Interviewer: What chemical problem does this site on calmodulin from Stentor coeruleus pose?

Designer: It is largely helical, with leucines, valines and phenylalanines lying among aspartates and lysines. A binder has to cover greasy surface while leaving those charges either water or a partner. All that we say about structures and binding here is computed, not measured.

Interviewer: The target sequence is: MEFSEKLSEVFNVLDKNDSKTIPISSLGKGLRASGLNPTESQIKEYVDGAELLNGNFIDFKEFEKIANKCKDANLVTKDEVMGYFESFDLNKEEYLSYEDLKKALCTSGDKLEEKDIDVLMKDFDRDNSGRINIRDFVEGLFNS

The starting nanobody, our first working design, is: EVQLVESGGGLVQAGGSLRLSCVASGINIRNRFMAWYRQPPGNERDWVATILVRYTIYADSVKGRFTVSRDNAKNTLYLQMNSLEPEDTATYYCWDFGAQIWGQGTLVTVSS

Modelled complex:
Amino acid sequence: MEFSEKLSEVFNVLDKNDSKTIPISSLGKGLRASGLNPTESQIKEYVDGAELLNGNFIDFKEFEKIANKCKDANLVTKDEVMGYFESFDLNKEEYLSYEDLKKALCTSGDKLEEKDIDVLMKDFDRDNSGRINIRDFVEGLFNS
Amino acid sequence: EVQLVESGGGLVQAGGSLRLSCVASGINIRNRFMAWYRQPPGNERDWVATILVRYTIYADSVKGRFTVSRDNAKNTLYLQMNSLEPEDTATYYCWDFGAQIWGQGTLVTVSS
């Protein structure tokens, strides 16, 4: 089911009076029924910023606007992922070795072996150099 | 505030299966770098598996028996554990690399 179709379905269920509006107090329930997981602080922010009708209600347009904002909130971006992996490239070579990847992908010791990351190396170490280019790797993870 | 809450642990006989859940709030788990770890009684926390966007890697001890998946609609990371062995007895934790947080853990006990 497409996200926009899900939003319409949820809104219609919450619109108990068939008024084309829902109470702002139902916003959190509506977002969660739509498959989103806002924090209570995020819900308060959305309520505070909402364009209210008759003081206490929102229409579908406003519900959809808030839901899309919530959907995009806390999504990891390519730039954030890029920065994360660049932090392991201490010599600023723009490449990650097997050892760099082991550190980036596991927080406990040297339990991760080179064979465990071979699936990544097969896709990204095309020169068989034992290293992967950080930008190529990050772009490939998102595979746009 | 970001929270991770694990559940689904329990007592199971060797050879059995369990599915653990890690429900996230304050983050959208889609495309996030997350991991499962476990801490056997009296021992240090051990790495189990890491999920990156569309790649998952596993510790040798669980490869072929455990599977990580996510349900973006429920904002939940799963660990499906099959063919359980007594050595799998541990408290299992999920971890989010970006937020640098652990859940509270869920205890799995595998009896022989």

Numbering runs sequentially along each chain, not by an antibody scheme, and every swap is in the binder. What does Tyr55→Lys do?

Designer: Predicted affinity is lower. Tyr55, in the CDR2 loop, lies against the target's Val119, Leu120, Phe124 and Leu141 and hydrogen-bonds to its Asp123. The mutant cannot be placed reliably, but I infer that lysine's possible attraction to the aspartate does not replace a ring's broad packing.

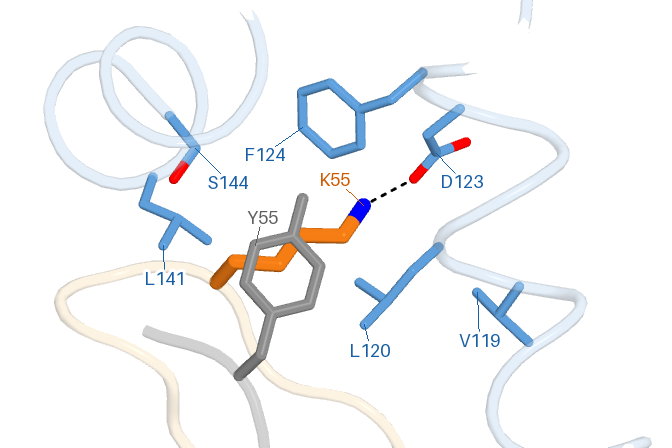
Tyr55→Lys, with the old side chain gray, the new one orange and target residues, including Leu120, Asp123 and Phe124, blue. Here and below, any dashes link polar atoms that lie close in one sampled model; the discussion ignores those that don't recur across predictions.

Interviewer: And Asn28→Arg + Leu52→Phe + Tyr58→Arg?

Designer: That gives far lower predicted affinity. Leu52 in CDR2 rests on the target's Leu105 and Leu120, while the other two positions only graze the surface. Phenylalanine may crowd those leucines, but with three swaps and no dependable pose, the cause stays open.

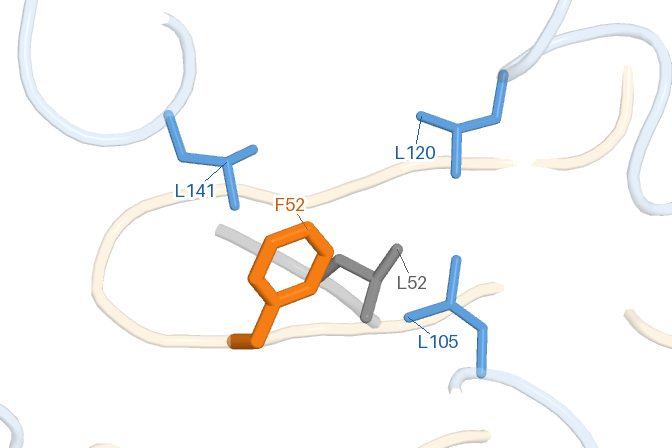
Leu52→Phe beside target Leu105, Leu120 and Leu141.

Interviewer: How about Arg30→Phe + Thr50→Ile + Tyr55→Trp?

Designer: Affinity is predicted to be lower. Arg30 in CDR1 meets the target's Leu75, and Thr50 in CDR2 skims its Leu105. Tryptophan keeps position 55 aromatic but is bulkier and lacks the hydroxyl, which could matter, although the new contacts are uncertain.

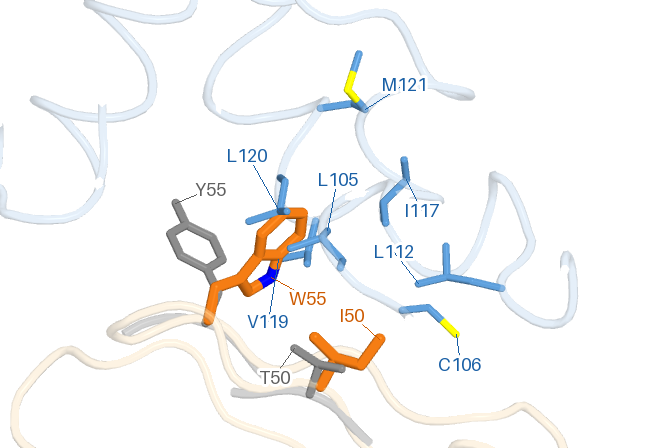
Tyr55→Trp + Thr50→Ile, overlaid on the working design's pose, with target Leu105, Val119 and Leu120.

Interviewer: What comes of Gly26→Val + Phe33→Ser + Tyr55→His?

Designer: A much lower predicted affinity. Gly26 is peripheral, but Phe33, also in CDR1, nestles against the target's Val81, Tyr84, Phe85 and Leu141. No clear pose emerges. Making two well-packed aromatics smaller and more polar plausibly sacrifices hydrophobic contact.

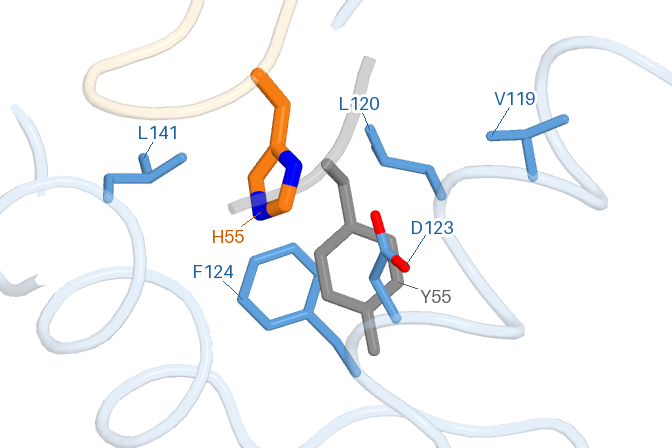
Tyr55→His among target Leu120, Asp123, Phe124 and Leu141.

Interviewer: What about Ile27→Asp + Ile57→Leu + Tyr58→Asp?

Designer: Predicted affinity is about unchanged, so the working design stays. In CDR1, position 27 loses its faint touch on the target's Asn74. In CDR2, Leu57 settles on target Leu120 where isoleucine makes only glancing contacts, and position 58 still brushes target Asp116. The pose shifts, bringing binder Tyr37 to target Asp110 and binder Arg54 to target Ser144. Gains and losses may cancel.

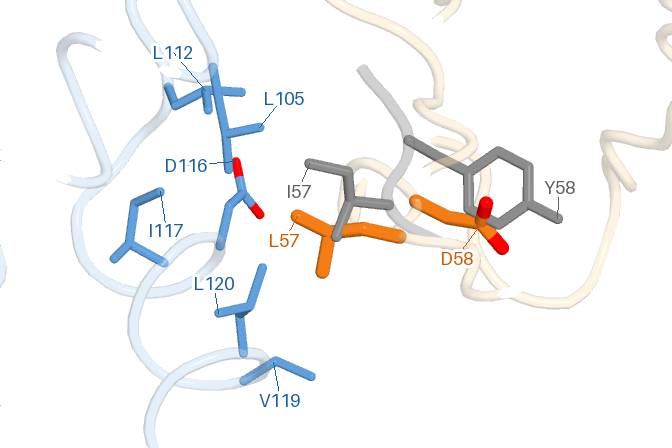
Ile57→Leu + Tyr58→Asp near target Asp116, Val119 and Leu120.

Interviewer: And Arg30→Thr + Tyr55→Ala + Tyr58→Trp?

Designer: This mutant has far lower predicted affinity and no trustworthy placement. Alanine can supply neither the packing nor the hydrogen bond of Tyr55, making it a likely contributor, though the accompanying swaps may share the blame.

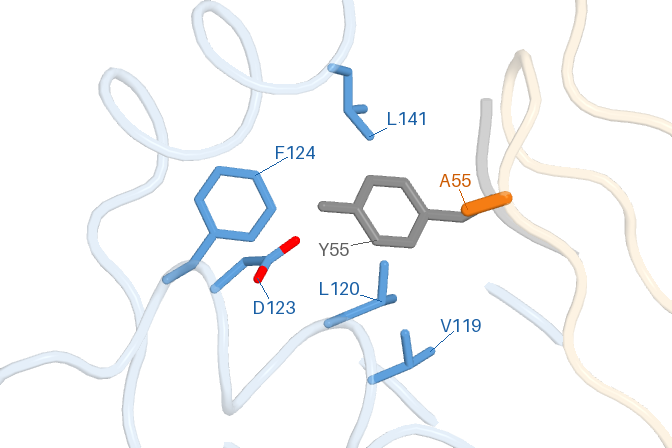
Tyr55→Ala, superimposed on the working design's pose, with target Leu120, Asp123 and Phe124.

Interviewer: What does Phe33→Trp do alone?

Designer: It sends predicted affinity far lower. Phenylalanine fits against the hydrophobic patch around the target's Val81 and Phe85. Where tryptophan would sit is unresolved, but its double ring may be too large for that space.

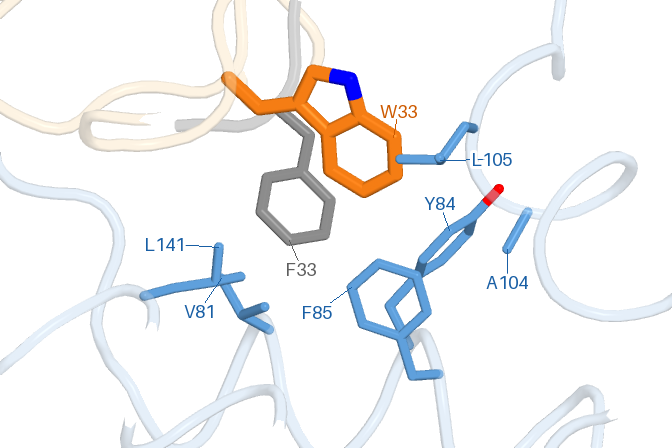
Phe33→Trp with target Val81, Tyr84, Phe85 and Leu141.

Interviewer: And Asn31→Leu, in the same loop?

Designer: Predicted affinity comes out lower. Asn31 leans on the target's Val76 and Phe142, which might seem natural partners for leucine. The mutant has no settled pose, and the original contacts do not explain the loss.

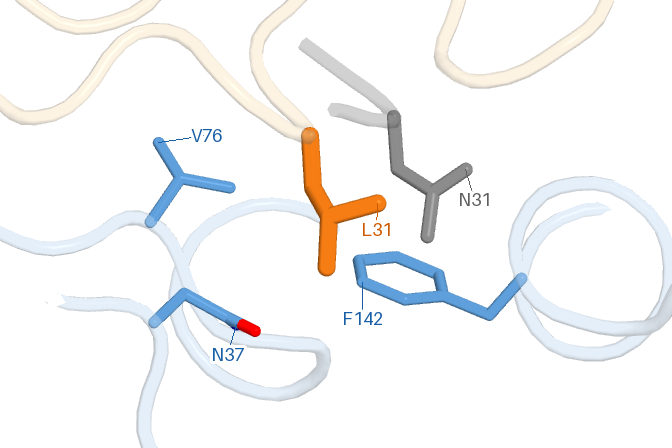
Asn31→Leu beside target Asn37, Val76 and Phe142.

Interviewer: How does Phe33→Tyr fare?

Designer: Its predicted affinity is far lower. The only addition is a hydroxyl, on a ring that faces the target's Val81, Phe85 and Leu141. Lacking a reliable structure, I can only infer that the group finds too little room, or sheds water without gaining a partner.

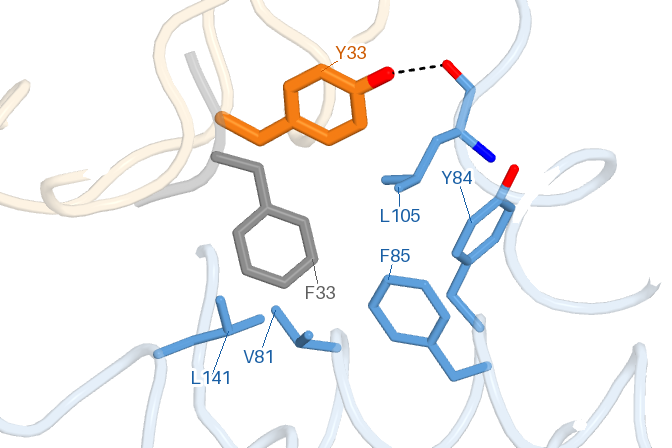
Phe33→Tyr among target Val81, Tyr84, Phe85 and Leu141.

Interviewer: What about Phe33→Ile + Val53→Leu + Ile57→Leu?

Designer: Again predicted affinity is much lower, with the binding mode unclear. Val53 in CDR2 touches the target's Leu141, as the binder's Phe33 does. All three swaps stay hydrophobic, which suggests that shape matters here as well as greasiness.

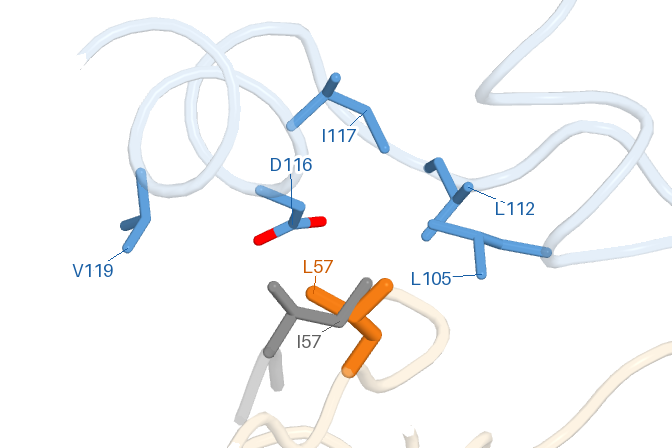
Ile57→Leu near target Leu105, Leu112, Asp116 and Val119.

Interviewer: And Arg54→Gly + Tyr55→Lys + Ile57→Thr?

Designer: Far lower, in predicted affinity. Arg54 and Ile57 touch the target only lightly, and the new contacts cannot be assigned. The drop exceeds that for Tyr55→Lys alone, so a more flexible CDR2 or a more polar position 57 may add to the cost.

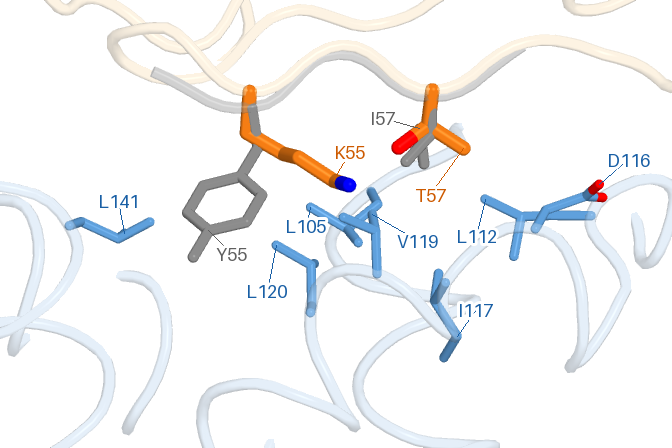
Tyr55→Lys + Ile57→Thr, laid over the working design's pose, with target Asp116, Val119 and Leu120.

Interviewer: What happens with Asn28→Phe + Leu52→Ile + Phe97→Pro?

Designer: The prediction is for lower affinity. Asn28 skirts the target's Asn74 and Leu75, while Leu52 and the CDR3 residue Phe97 both press on its Leu105. Disturbing that shared contact could be responsible, but there is no firm pose to support the idea.

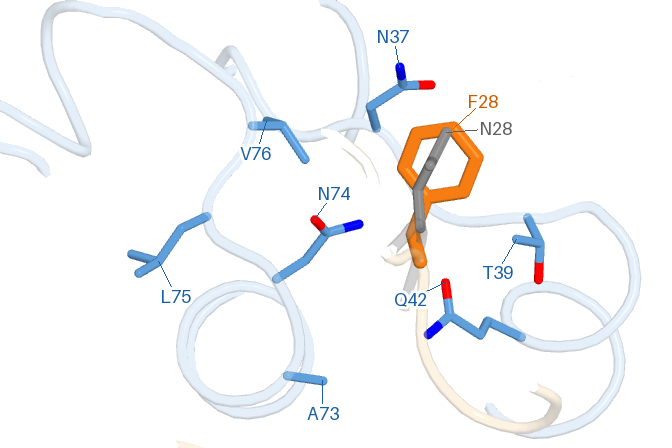
Asn28→Phe near target Asn37, Asn74 and Leu75.

Interviewer: And Tyr55→Pro by itself?

Designer: Predicted affinity falls far lower. Proline removes the ring and the hydrogen bond to the target's Asp123, and it restricts the backbone. The mutant's placement is uncertain, but a distorted CDR2 could explain why it costs more than lysine.

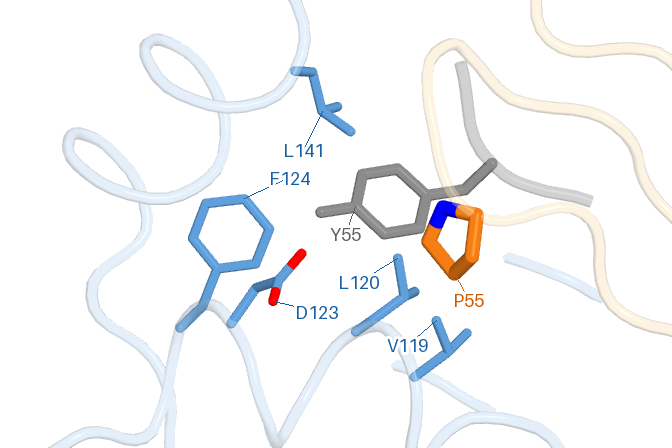
Tyr55→Pro, overlaid on the working design's pose, with target Leu120, Asp123 and Phe124.

Interviewer: What about Arg54→Asn + Ala99→Val + Gln100→Lys?

Designer: Predicted affinity is higher, and this becomes the working design. Where Arg54 merely grazes the target's Leu141, Asn54 forms a backbone-to-backbone hydrogen bond with it, bonds to the backbone of target Phe142 and rests against target Ser144. In CDR3, position 99 still makes no lasting contact, and Lys100 just reaches target Thr107. As the pose shifts, binder Phe33 takes over target Leu105 from binder Phe97, and binder Tyr55 gains target Ser144. A short polar side chain seems to suit the target's C-terminal backbone, though no mutant isolates Arg54→Asn.

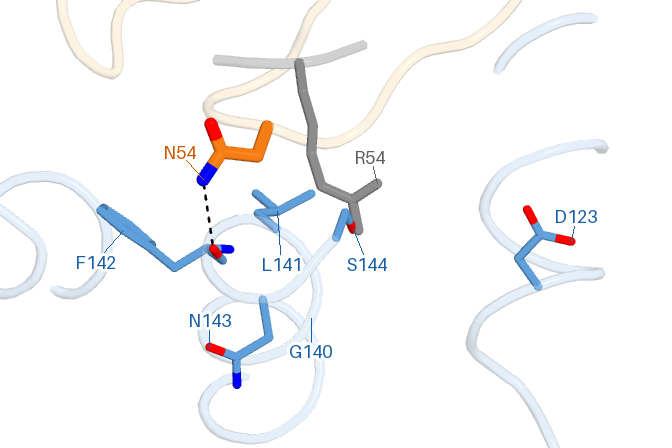
Arg54→Asn beside target Leu141, Phe142 and Ser144.

Interviewer: From there, what does Val53→Ser + Asn54→Gln + Ile57→Glu do?

Designer: It leaves predicted affinity far lower, with no convincing pose. In the working design, Val53 covers the target's Leu141 and Phe142, and Ile57 its Val119 and Leu120. Polar replacements probably suit those surfaces poorly, and the longer glutamine may miss asparagine's hydrogen bond.

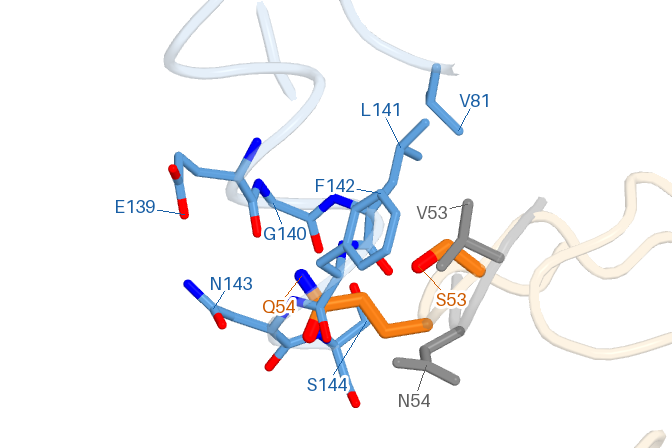
Asn54→Gln + Val53→Ser, superimposed on the working design's pose, with target Leu141, Phe142 and Ser144.

Interviewer: How about Phe33→Pro?

Designer: Lower predicted affinity results. The ring's contacts with the target's Tyr84, Phe85 and Leu105 vanish, and proline holds on to nothing in their place. Binder Arg32 gains target Val76 and binder Trp95 gains target Thr107, apparently too little compensation, while binder Asp60 comes near the like-charged target Asp116.

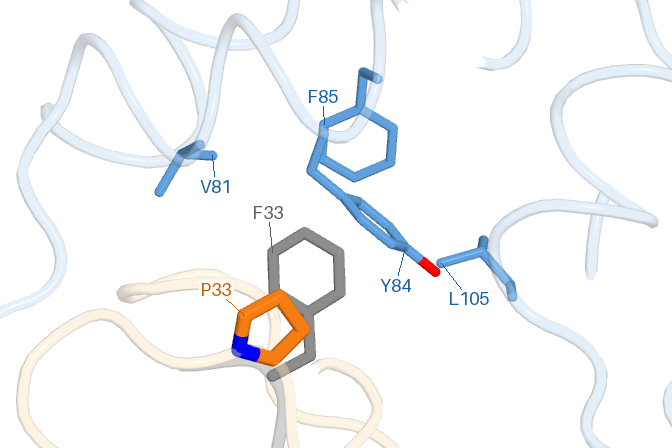
Phe33→Pro with target Val81, Tyr84, Phe85 and Leu105.

Interviewer: And Val53→Ile?

Designer: Here predicted affinity is lower. Isoleucine keeps the target's Leu141 and Phe142 and adds its Val81, but binder Leu52 loses target Leu105. The extra carbon may gain one contact by unsettling a neighbor's.

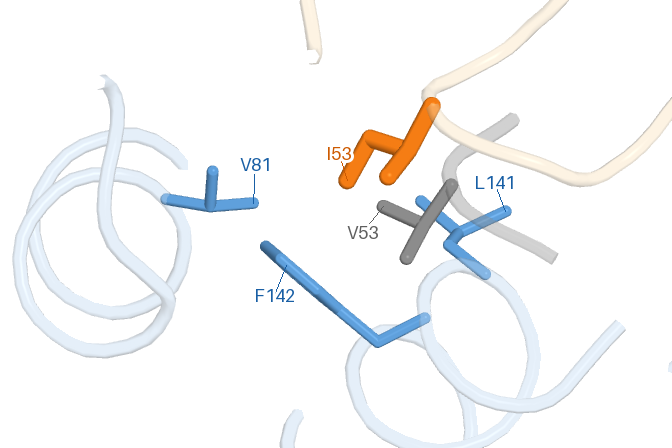
Val53→Ile beside target Val81, Leu141 and Phe142.

Interviewer: What does Phe97→Tyr do?

Designer: It gives higher predicted affinity, and the swap is kept. Phenylalanine lies on the target's Leu112, whereas tyrosine lies on its Leu105 and hydrogen-bonds to its Asp116. A ring with a polar tip appears to suit this boundary between greasy and charged surface. The pose also shifts: binder Phe33 gains target Leu141, framework Trp47 gains target Val119, and framework Asp46 forms a salt bridge with target Lys115. Binder Leu52 again loses target Leu105, so that loss alone need not decide an outcome.

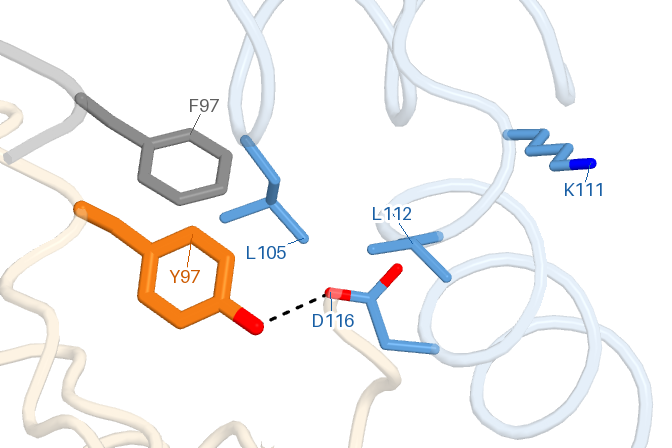
Phe97→Tyr among target Leu105, Lys111, Leu112 and Asp116.

Interviewer: Which design is best overall?

Designer: The one carrying Arg54→Asn + Phe97→Tyr + Ala99→Val + Gln100→Lys. Its predicted affinity is far higher than the starting nanobody's, and its interface is modelled with moderate confidence.

Its sequence is: EVQLVESGGGLVQAGGSLRLSCVASGINIRNRFMAWYRQPPGNERDWVATILVNYTIYADSVKGRFTVSRDNAKNTLYLQMNSLEPEDTATYYCWDYGVKIWGQGTLVTVSS

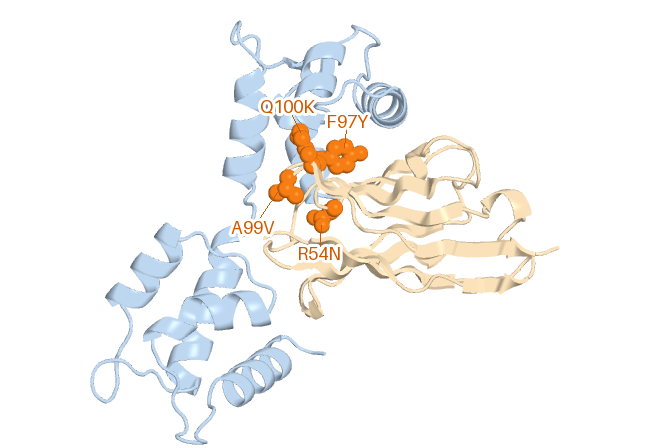
The whole final complex, with the target pale blue, the binder pale orange and side chains that differ from the start as orange spheres.

Interviewer: So what does this target want from a binder?

Designer: The predictions favor a closely fitted hydrophobic core. Binder Phe33 covers the target's Val81, Phe85, Leu105 and Leu141, supported by aliphatic side chains at binder positions 52, 53 and 57, with valine preferred to isoleucine at 53. They favor tyrosines at binder positions 55 and 97, each laying a ring on leucine while hydrogen-bonding to a target aspartate, Asp123 and Asp116 respectively. Around these, the binder's short Asn31 and Asn54 bond to target backbone, and its Asp46 pairs with target Lys115.

They disfavor enlarging Phe33, adding a hydroxyl to it or removing its ring, along with lysine or proline at 55, leucine at 31 and, less certainly, polar residues at 53 and 57. The same phenylalanine-to-tyrosine swap lowers predicted affinity at 33 and raises it at 97, so a polar group seems welcome where the target offers it a partner.